Engineer: Here are the two chains, each numbered from its own first residue.
Target, a YdhG-like domain-containing protein from Alphaproteobacteria (possibly one domain of it): MADLPTETLAVVQELSALIRAAHPGLVEGIKWNAPSFALDGTDLVTLGLQRDGTARLVLHRGAKAKDNSDFRFDDPDGLADWPAPDRGVVVIKNSTEMAAKAEPLVAMVRRWVGA
Starting design, a 73-residue minibinder: MSEEEIERLIEEAAEYQRRKHERFKREAAEKGEPSEEFQLFLDLAGGSDDGMEDWFYLEAKLFVRYLLAKENQ

Computed backbone of the complex, before any changes:
Amino acid sequence: MADLPTETLAVVQELSALIRAAHPGLVEGIKWNAPSFALDGTDLVTLGLQRDGTARLVLHRGAKAKDNSDFRFDDPDGLADWPAPDRGVVVIKNSTEMAAKAEPLVAMVRRWVGA
Amino acid sequence: MSEEEIERLIEEAAEYQRRKHERFKREAAEKGEPSEEFQLFLDLAGGSDDGMEDWFYLEAKLFVRYLLAKENQ
Repeated sequence: MADLPTETLAVVQELSALIRAAHPGLVEGIKWNAPSFALDGTDLVTLGLQRDGTARLVLHRGAKAKDNSDFRFDDPDGLADWPAPDRGVVVIKNSTEMAAKAEPLVAMVRRWVGA
Repeated sequence: MSEEEIERLIEEAAEYQRRKHERFKREAAEKGEPSEEFQLFLDLAGGSDDGMEDWFYLEAKLFVRYLLAKENQ
């Protein structure tokens, strides 16, 4: 992969707008070389890039280890892959997929950050 | 900002991430397992730690361009 797919920047911009719409208290900064959105000083949503050049949105509870033995978060629409109970990865391949997933994705981010 | 300045920012951001990745790998080797911070770094970077050289540049390009576009809107 030599260059970014042309839609990836637009998708990331739409994801950023979606995250900001989820909760007025979210503050965007740069962490891990990427846009990261924090509530009350804790990073909860961070954008990324897939190896194939498409956009990633990562739900997490920061870099420090946390006890997640009782942690539960429902993903009934299967929007994310969950490498850990409290770490979810959403991939958006293009603008068509962004449009198709926008409503359930904003609902999921609201539940994640505002529970 | 000129295209030359933008390219320098992209290269610097990519190099910062490459050095961080090398530090995480050294620490994991010394400890015998990746730290939680390294695991998050990899999940943000799209998985495994092989083939990442070109990816660091592309990641930096995406997010430098994202930030510049945001400042102009």
Where does the binder sit, and how do we know?

Analyst: We know only by computation: structures and outcomes here are all predicted, and nothing has been measured, so real binding remains an open question. In the model, the binder's three helices lie across a mixed surface. Helix 3 runs along a greasy strip of the target, L4, L9 and V12, which is bordered by polar Q13, S16 and E28 and by I30, A34 and P35. On that helix, Y66 both packs against the strip and hydrogen-bonds to the target's S16 and E28, L62 fills in beside it, and F63 rests on A34 and P35. Helix 2 covers W32, H60 and A63 with L40 and L44, while its D43 forms a salt bridge with the target's R87. Helix 1 adds A13 and Q17 near W32 and N33.

Engineer: Trial 1 makes one change to the starting design, F63→T, in the middle of helix 3. What happens?

Analyst: The change outperforms the start in silico, so T63 is carried forward as the baseline. Phenylalanine lies over the target's A34, P35, L47 and G48. Threonine gives up that broad contact, sits against I30 and N33 instead, and hydrogen-bonds through its side chain to N33's backbone. Nearby, the binder's E59 now meets N33 too. A smaller side chain probably fits this spot more easily than a large ring.

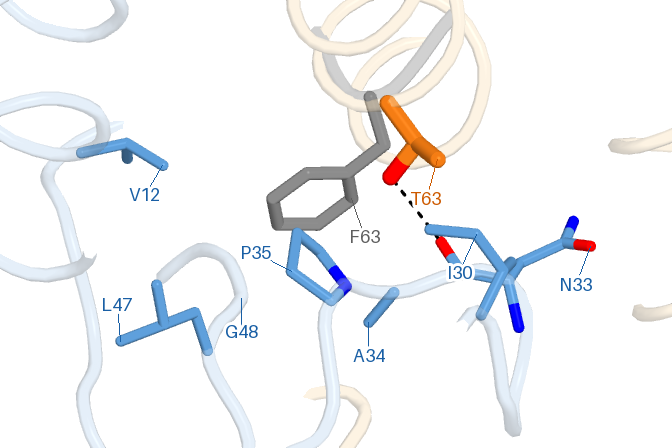
F63→T near the target's I30, N33, A34 and P35, with the old side chain gray, the new one orange and the target's residues blue. In every panel, a dashed line is a polar contact in that particular model; the text follows the consensus of the predictions, so the two can differ.

Engineer: Trial 2 combines E36→K and L40→H on helix 2 with Y66→F on helix 3. How does the set fare?

Analyst: It is expected to hurt, and the baseline stays. K36 keeps E36's contact with the target's A65. H40 still covers W32, H60 and A63 and gains a hydrogen bond to G62's backbone, but it loses touch with R87. F66 keeps all the packing of Y66, yet without the hydroxyl it cannot hydrogen-bond to S16 and E28. That loss is a likely contributor, though three changes made together can't be separated.

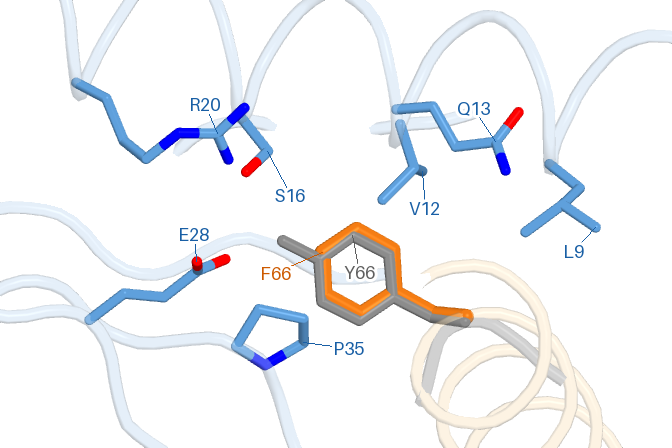
Y66→F beside the target's V12, Q13, S16, E28 and P35.

Engineer: Trial 3 is E37→I alone, on helix 2 facing the target's A63. Does a greasy side chain suit it?

Analyst: The modelled interface deteriorates, so E37 remains. Isoleucine leans on A63 just as glutamate does, and no other contact shifts. The contacts therefore don't explain the result.

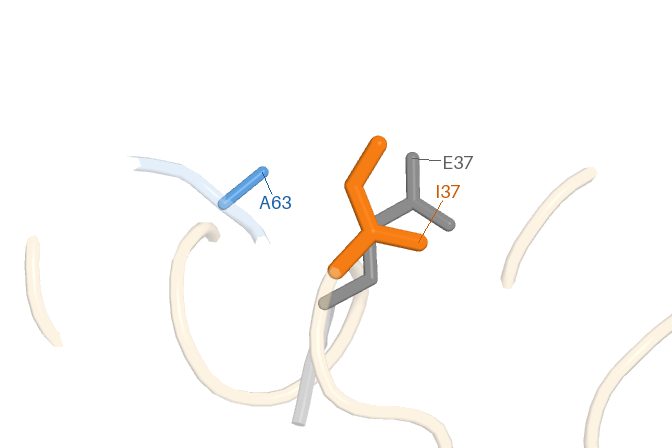
E37→I next to the target's A63.

Engineer: Trial 4 takes the centre of helix 2 and makes L40→Y. What does the ring do there?

Analyst: It underperforms the baseline in silico, and L40 stays. Leucine nestles among the target's W32, H60, G62, A63 and R87. Tyrosine keeps most of that and adds a hydrogen bond to H60, but it leaves R87. Its neighbours suffer as well: E37 loses A63, L44 loses T46, and D43's backbone hydrogen bond to R56 disappears. The bulkier ring may be disturbing the residues around it, at a cost the new hydrogen bond doesn't cover.

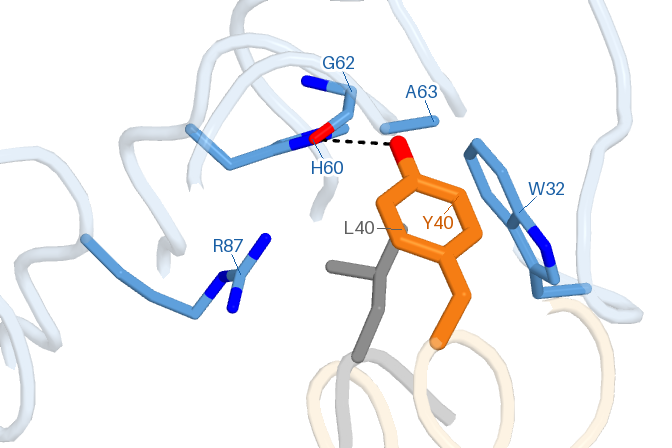
L40→Y among the target's W32, H60, G62, A63 and R87.

Engineer: Trial 5 pairs S48→D, in the loop before helix 3, with K61→Y on helix 3. What is the verdict?

Analyst: The modelled interaction gets weaker, and neither change is kept. S48 hydrogen-bonds to the target's R51 through both backbone and side chain, whereas D48 only grazes that arginine. K61 holds a salt bridge with D3, while Y61 finds no lasting partner on the target, and nearby L58 also drifts off D3. Losing a positive charge opposite D3 plausibly matters, but the pair can't be untangled.

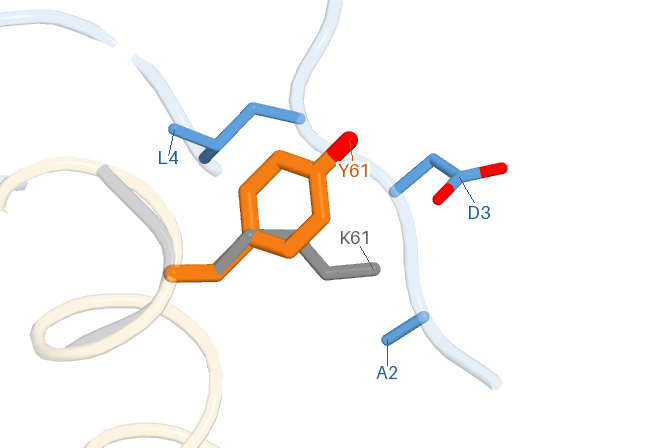
K61→Y near the target's A2, D3 and L4.

Engineer: Trial 6 brings D43→I on helix 2 together with W55→N and Y66→V on helix 3. Where does that leave the design?

Analyst: Far behind the baseline in silico, so all three are dropped. I43 keeps the backbone hydrogen bond to the target's R56 and touches P83 and R87, but the salt bridge with R87 is gone. N55 hydrogen-bonds to L49's backbone and still meets R51. V66 merely brushes L9 and V12, giving up the rest of tyrosine's packing and its hydrogen bonds to S16 and E28. Valine is probably too small and too nonpolar to do tyrosine's job, though the size of the drop belongs to the set.

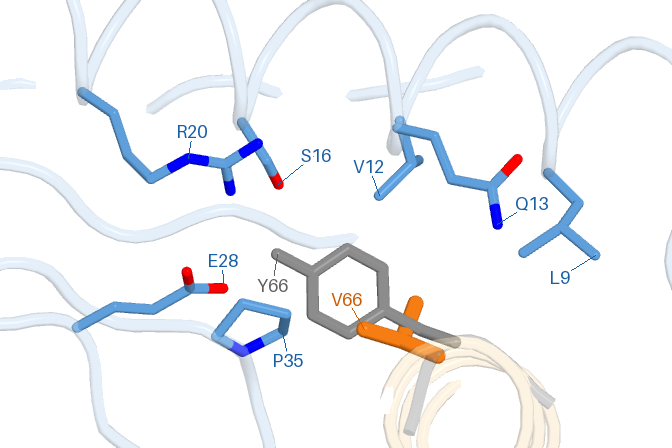
Y66→V beside the target's L9, V12, S16, E28 and P35.

Engineer: Trial 7 shortens an acid with E37→D and adds a ring with R65→Y on helix 3. Is there a response?

Analyst: Yes, the pair is expected to hurt, and the baseline holds. D37 has only a glancing contact with the target's A63, where E37 rests firmly. Position 65 sits at the edge, and tyrosine skims L9 no more closely than arginine does. The shorter reach of aspartate may play a part, but the contacts offer little else.

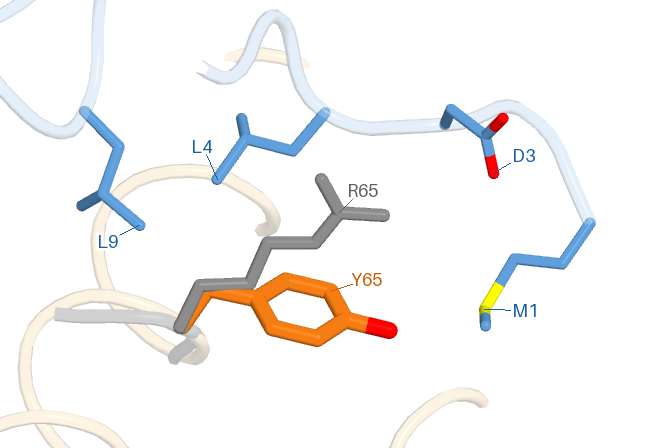
R65→Y near the target's M1, D3, L4 and L9.

Engineer: Trial 8 has E37→D again, now with L62→F in the greasy strip of helix 3. What comes of it?

Analyst: The modelled interface deteriorates, and L62 stays with E37. This time D37 does settle on the target's A63. F62 covers the same residues as leucine: L4, L9, V12 and L49. The differences lie alongside, where L58 moves from A2 and D3 to M1, and E59 loses N33. A larger ring may be crowding a site that leucine already fills, but E37→D clouds that reading.

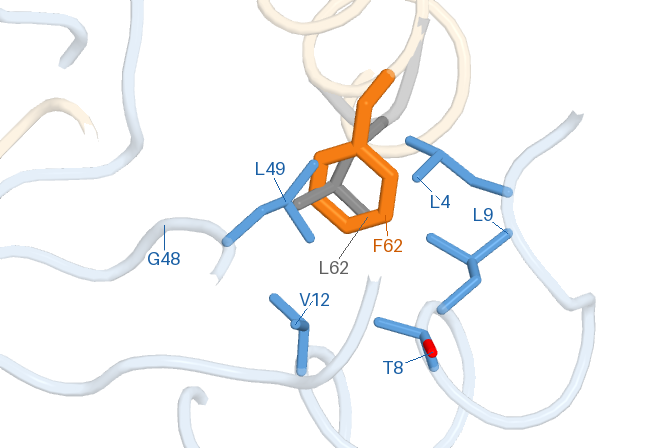
L62→F against the target's L4, L9, V12 and L49.

Engineer: Trial 9 is L44→F alone, on helix 2 over the target's W32, T46 and V58. Does extra bulk pay?

Analyst: No, it underperforms in silico, and L44 is retained. Phenylalanine keeps every contact leucine has, adds H60, and brings a backbone hydrogen bond to R56. Elsewhere the binder loses its hold: A13's backbone hydrogen bond to N33, Q17's side-chain hydrogen bond to W32's backbone, and E37's contact with A63 all go. The ring seems to gain locally while unsettling its surroundings.

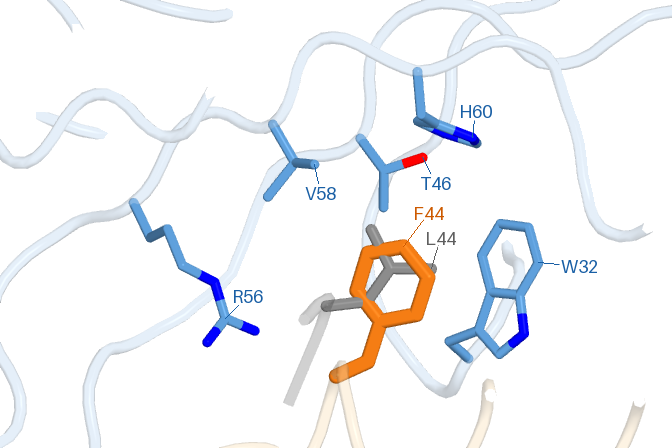
L44→F facing the target's W32, T46, V58 and H60.

Engineer: Trial 10 groups Q39→E and L42→I on helix 2 with M52→A at the start of helix 3. These look peripheral, so do they register?

Analyst: They do, as a weaker modelled interaction, and the baseline is unchanged. E39 comes no closer to the target's R87 than glutamine did, position 42 has no steady contact with either side chain, and A52 just skims R51, as methionine did. L44 picks up H60, while D50 loses its backbone hydrogen bond to R51. That loss is the only visible cost, and it can't be pinned on any one change.

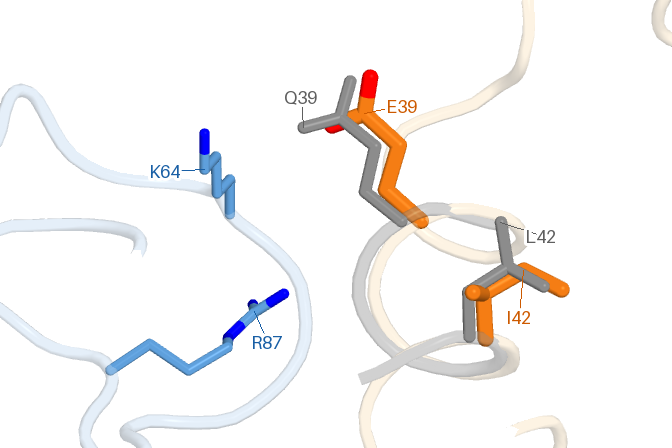
Q39→E and L42→I, with the target's K64 and R87 nearby.

Engineer: Trial 11 joins E11→R on helix 1, E36→N on helix 2 and Y66→E on helix 3. How does it come out?

Analyst: The set is expected to hurt, so none of it is carried forward. R11, like E11, has no steady contact with the target. N36 does well on paper, hydrogen-bonding to the backbone of G62 and A63 and touching K64 and A65. E37 and Q39 also gain hydrogen bonds, to W32 and R87. Against that, E66 only brushes V12 and Q13 and loses tyrosine's bonds to S16 and E28. A negative charge near the target's E28 is a poor match, which may outweigh the gains on helix 2.

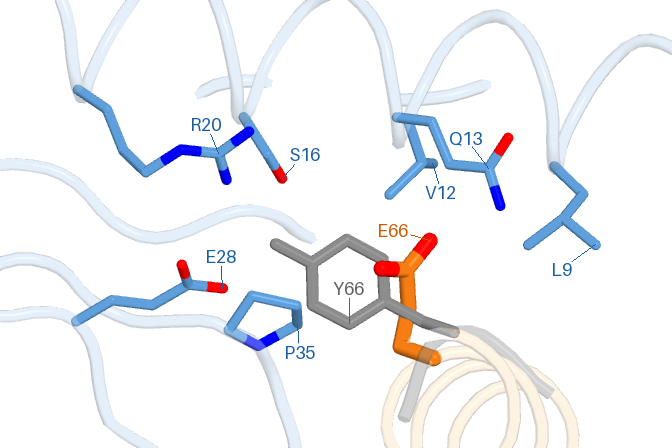
Y66→E beside the target's V12, Q13, S16 and E28.

Engineer: Trial 12 makes W55→Y near the start of helix 3 and T63→I further along. What do the predictions say?

Analyst: The modelled interface improves, and both changes join the baseline. W55 rests on the target's R51. Y55 does too, and it also reaches L49, with a side-chain hydrogen bond to that residue's backbone. I63 gives up threonine's hydrogen bond to N33's backbone but spreads over I30, N33, A34 and P35. Either could be helping, and this trial alone can't say which.

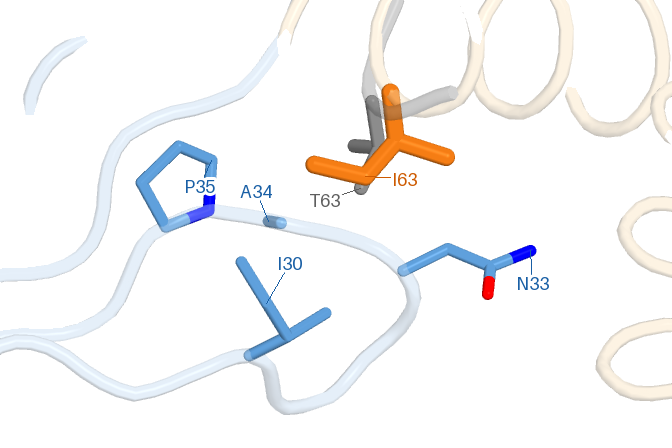
T63→I among the target's I30, N33, A34 and P35.

Engineer: Trial 13 returns to helix 2 with E37→D and F41→M. Any effect?

Analyst: A large one, and unfavourable: the pair falls far short of the baseline in silico, so E37 and F41 stay. D37 is reduced to light contact with the target's W32 and A63, and position 41 only skims W32 with either side chain. The bigger loss is on helix 1, where A13 and Q17 give up their hydrogen bonds to N33 and W32. Direct contacts at position 41 don't account for so large a drop, and the two changes can't be told apart.

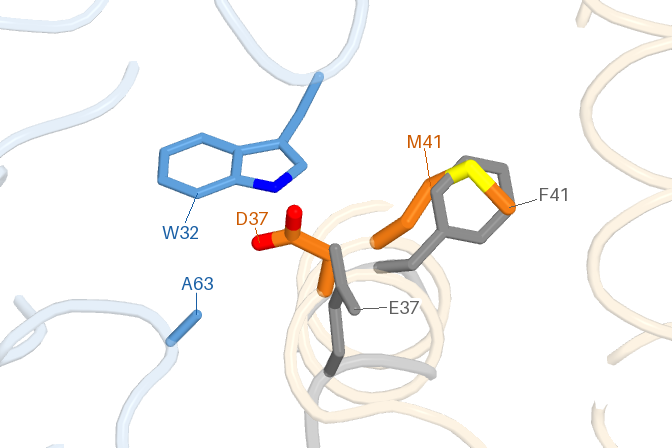
E37→D and F41→M near the target's W32 and A63.

Engineer: Trial 14 isolates Q39→K, at the rim of helix 2. Does the charge matter?

Analyst: Hardly: the modelled interaction is about as strong as before, and the baseline keeps Q39. Lysine, like glutamine, stays at the fringe of the target's R87. With so little contact to change, a neutral result is unsurprising.

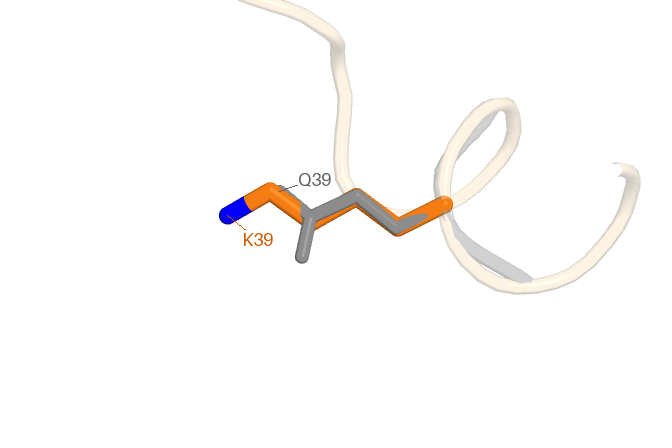
Q39→K, with no target residue close enough to be drawn.

Engineer: Trial 15 is I63→T, which puts threonine back while Y55 stays. What does that tell us?

Analyst: The two versions come out level in silico, and the baseline keeps I63. Threonine regains its hydrogen bond to the target's N33 backbone and loses A34 and P35, so a polar contact seems to trade evenly for a greasy one. With Y55 in place, then, T63→I adds little by itself, which suggests that W55→Y accounts for much of the gain in trial 12.

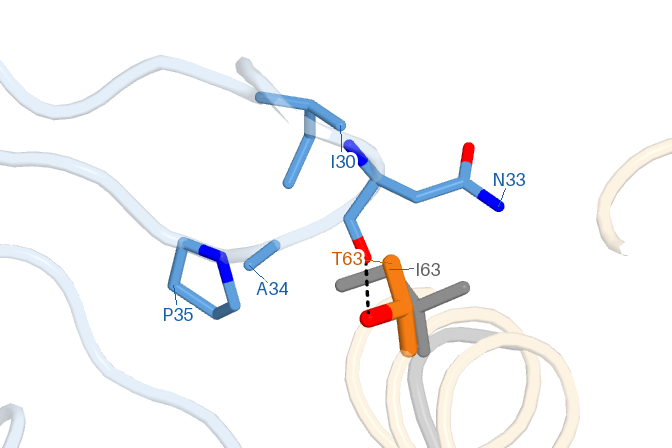
I63→T among the target's I30, N33, A34 and P35.

Engineer: Trial 16 combines Q17→T on helix 1 with Q39→K and L44→I on helix 2. How does the trio do?

Analyst: It outperforms the baseline in silico, and all three are carried forward. T17 swaps glutamine's hydrogen bond to the target's W32 backbone for one to N33, and Y16 now touches N33 as well. I44 keeps W32 and T46, lets go of V58, and pairs backbone to backbone with L49. E37 gains hydrogen bonds to W32 and A63, although Y55 loses its bond to L49's backbone. Q39→K is neutral alone in trial 14, so the benefit more likely comes from T17, I44 or both.

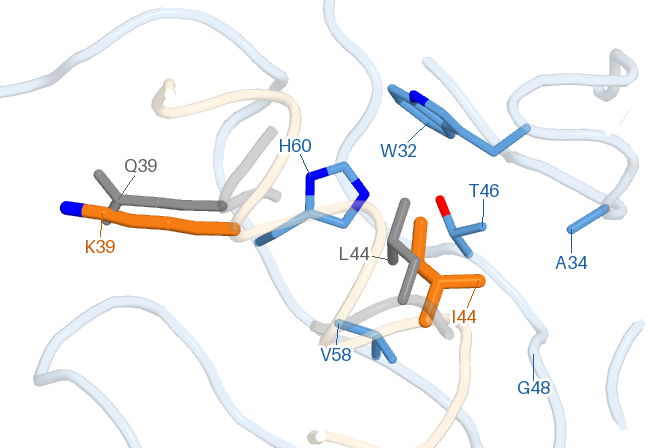
L44→I and Q39→K, with the target's W32, T46, V58 and H60.

Engineer: Trial 17 tries T17→N, D43→S on helix 2, and G51→N in the loop. Does that build on the baseline?

Analyst: No, the modelled interface deteriorates, and all three are set aside. N17 keeps the hydrogen bond to the target's N33 and packs against it. S43 retains the backbone hydrogen bond to R56 but loses the salt bridge and packing with R87. N51 only skims R51, where glycine's backbone hydrogen-bonds to it. The lost charge pair at R87 is a reasonable suspect, though not an isolated one.

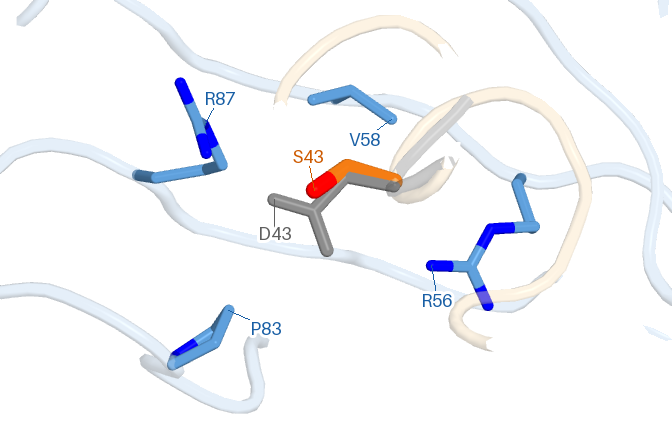
D43→S near the target's R56, P83 and R87.

Engineer: Trial 18 is D50→E alone, in the loop near the target's R51. Is one longer acid as good as the other?

Analyst: Not by these predictions: it underperforms, and D50 stays. The backbone hydrogen bond to R51 is there with both residues and nothing else moves, so the contacts leave the result unexplained.

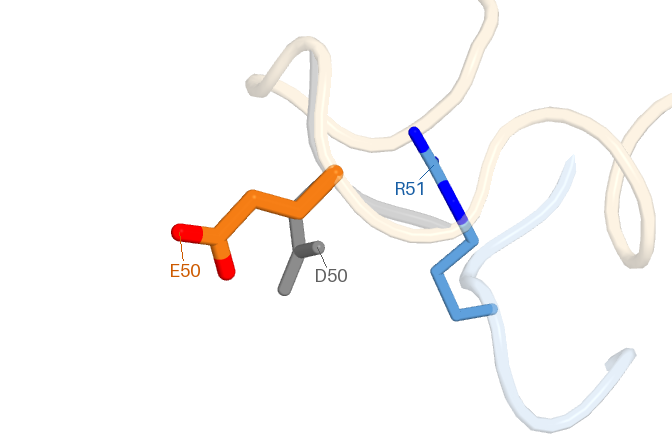
D50→E near the target's R51.

Engineer: Which design stands as the best, then?

Analyst: The baseline set by trial 16. It differs from the start by Q17→T, Q39→K, L44→I, W55→Y and F63→I, and it is predicted to be far better than the start, with a confident modelled interface.
Final design: MSEEEIERLIEEAAEYTRRKHERFKREAAEKGEPSEEFKLFLDIAGGSDDGMEDYFYLEAKLIVRYLLAKENQ

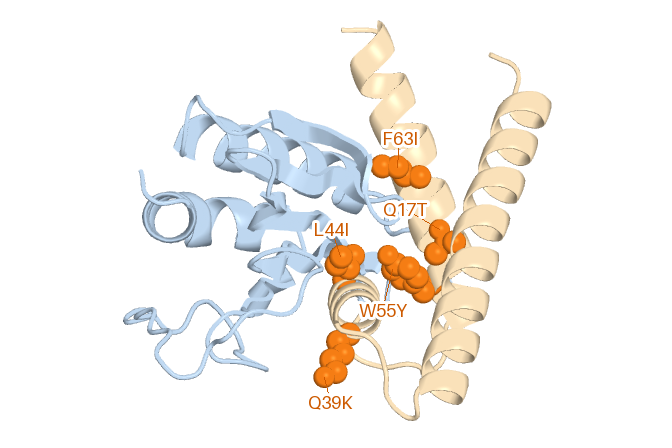
The whole final complex, target pale blue and binder pale orange, with the side chains that differ from the start as orange spheres.

Engineer: What does this target want from a binder?

Analyst: The predictions favor tyrosine at position 66, where a ring covers the target's V12 and P35 and a hydroxyl serves S16 and E28. Phenylalanine, valine and glutamate there all appear in weaker sets, though never alone. Next to it, leucine at 62 suits the greasy strip. Position 63 favors a modest side chain, threonine or isoleucine about equally, over phenylalanine. Tyrosine looks preferable to tryptophan at 55.

Charge should match the target's. An acid at 43 faces R87 and a lysine at 61 faces D3, and the sets that remove either one do worse, again without isolating it.

On helix 2, leucine at 40 beats tyrosine, and at 44 phenylalanine is too much, while isoleucine belongs to a winning set. Glutamate at 37 is worth keeping: isoleucine is worse on its own, and aspartate appears only in losing pairs. At 17, threonine comes with a gain. In the loop, aspartate at 50 is favored over glutamate for reasons the contacts don't show, while position 39 tolerates glutamine or lysine.

What to avoid is extra bulk where a side chain already fits, and trading away a hydrogen bond or charge pair just to keep the packing. An added contact is no guarantee either: L40→Y and L44→F each gain some and still lose ground in the predictions.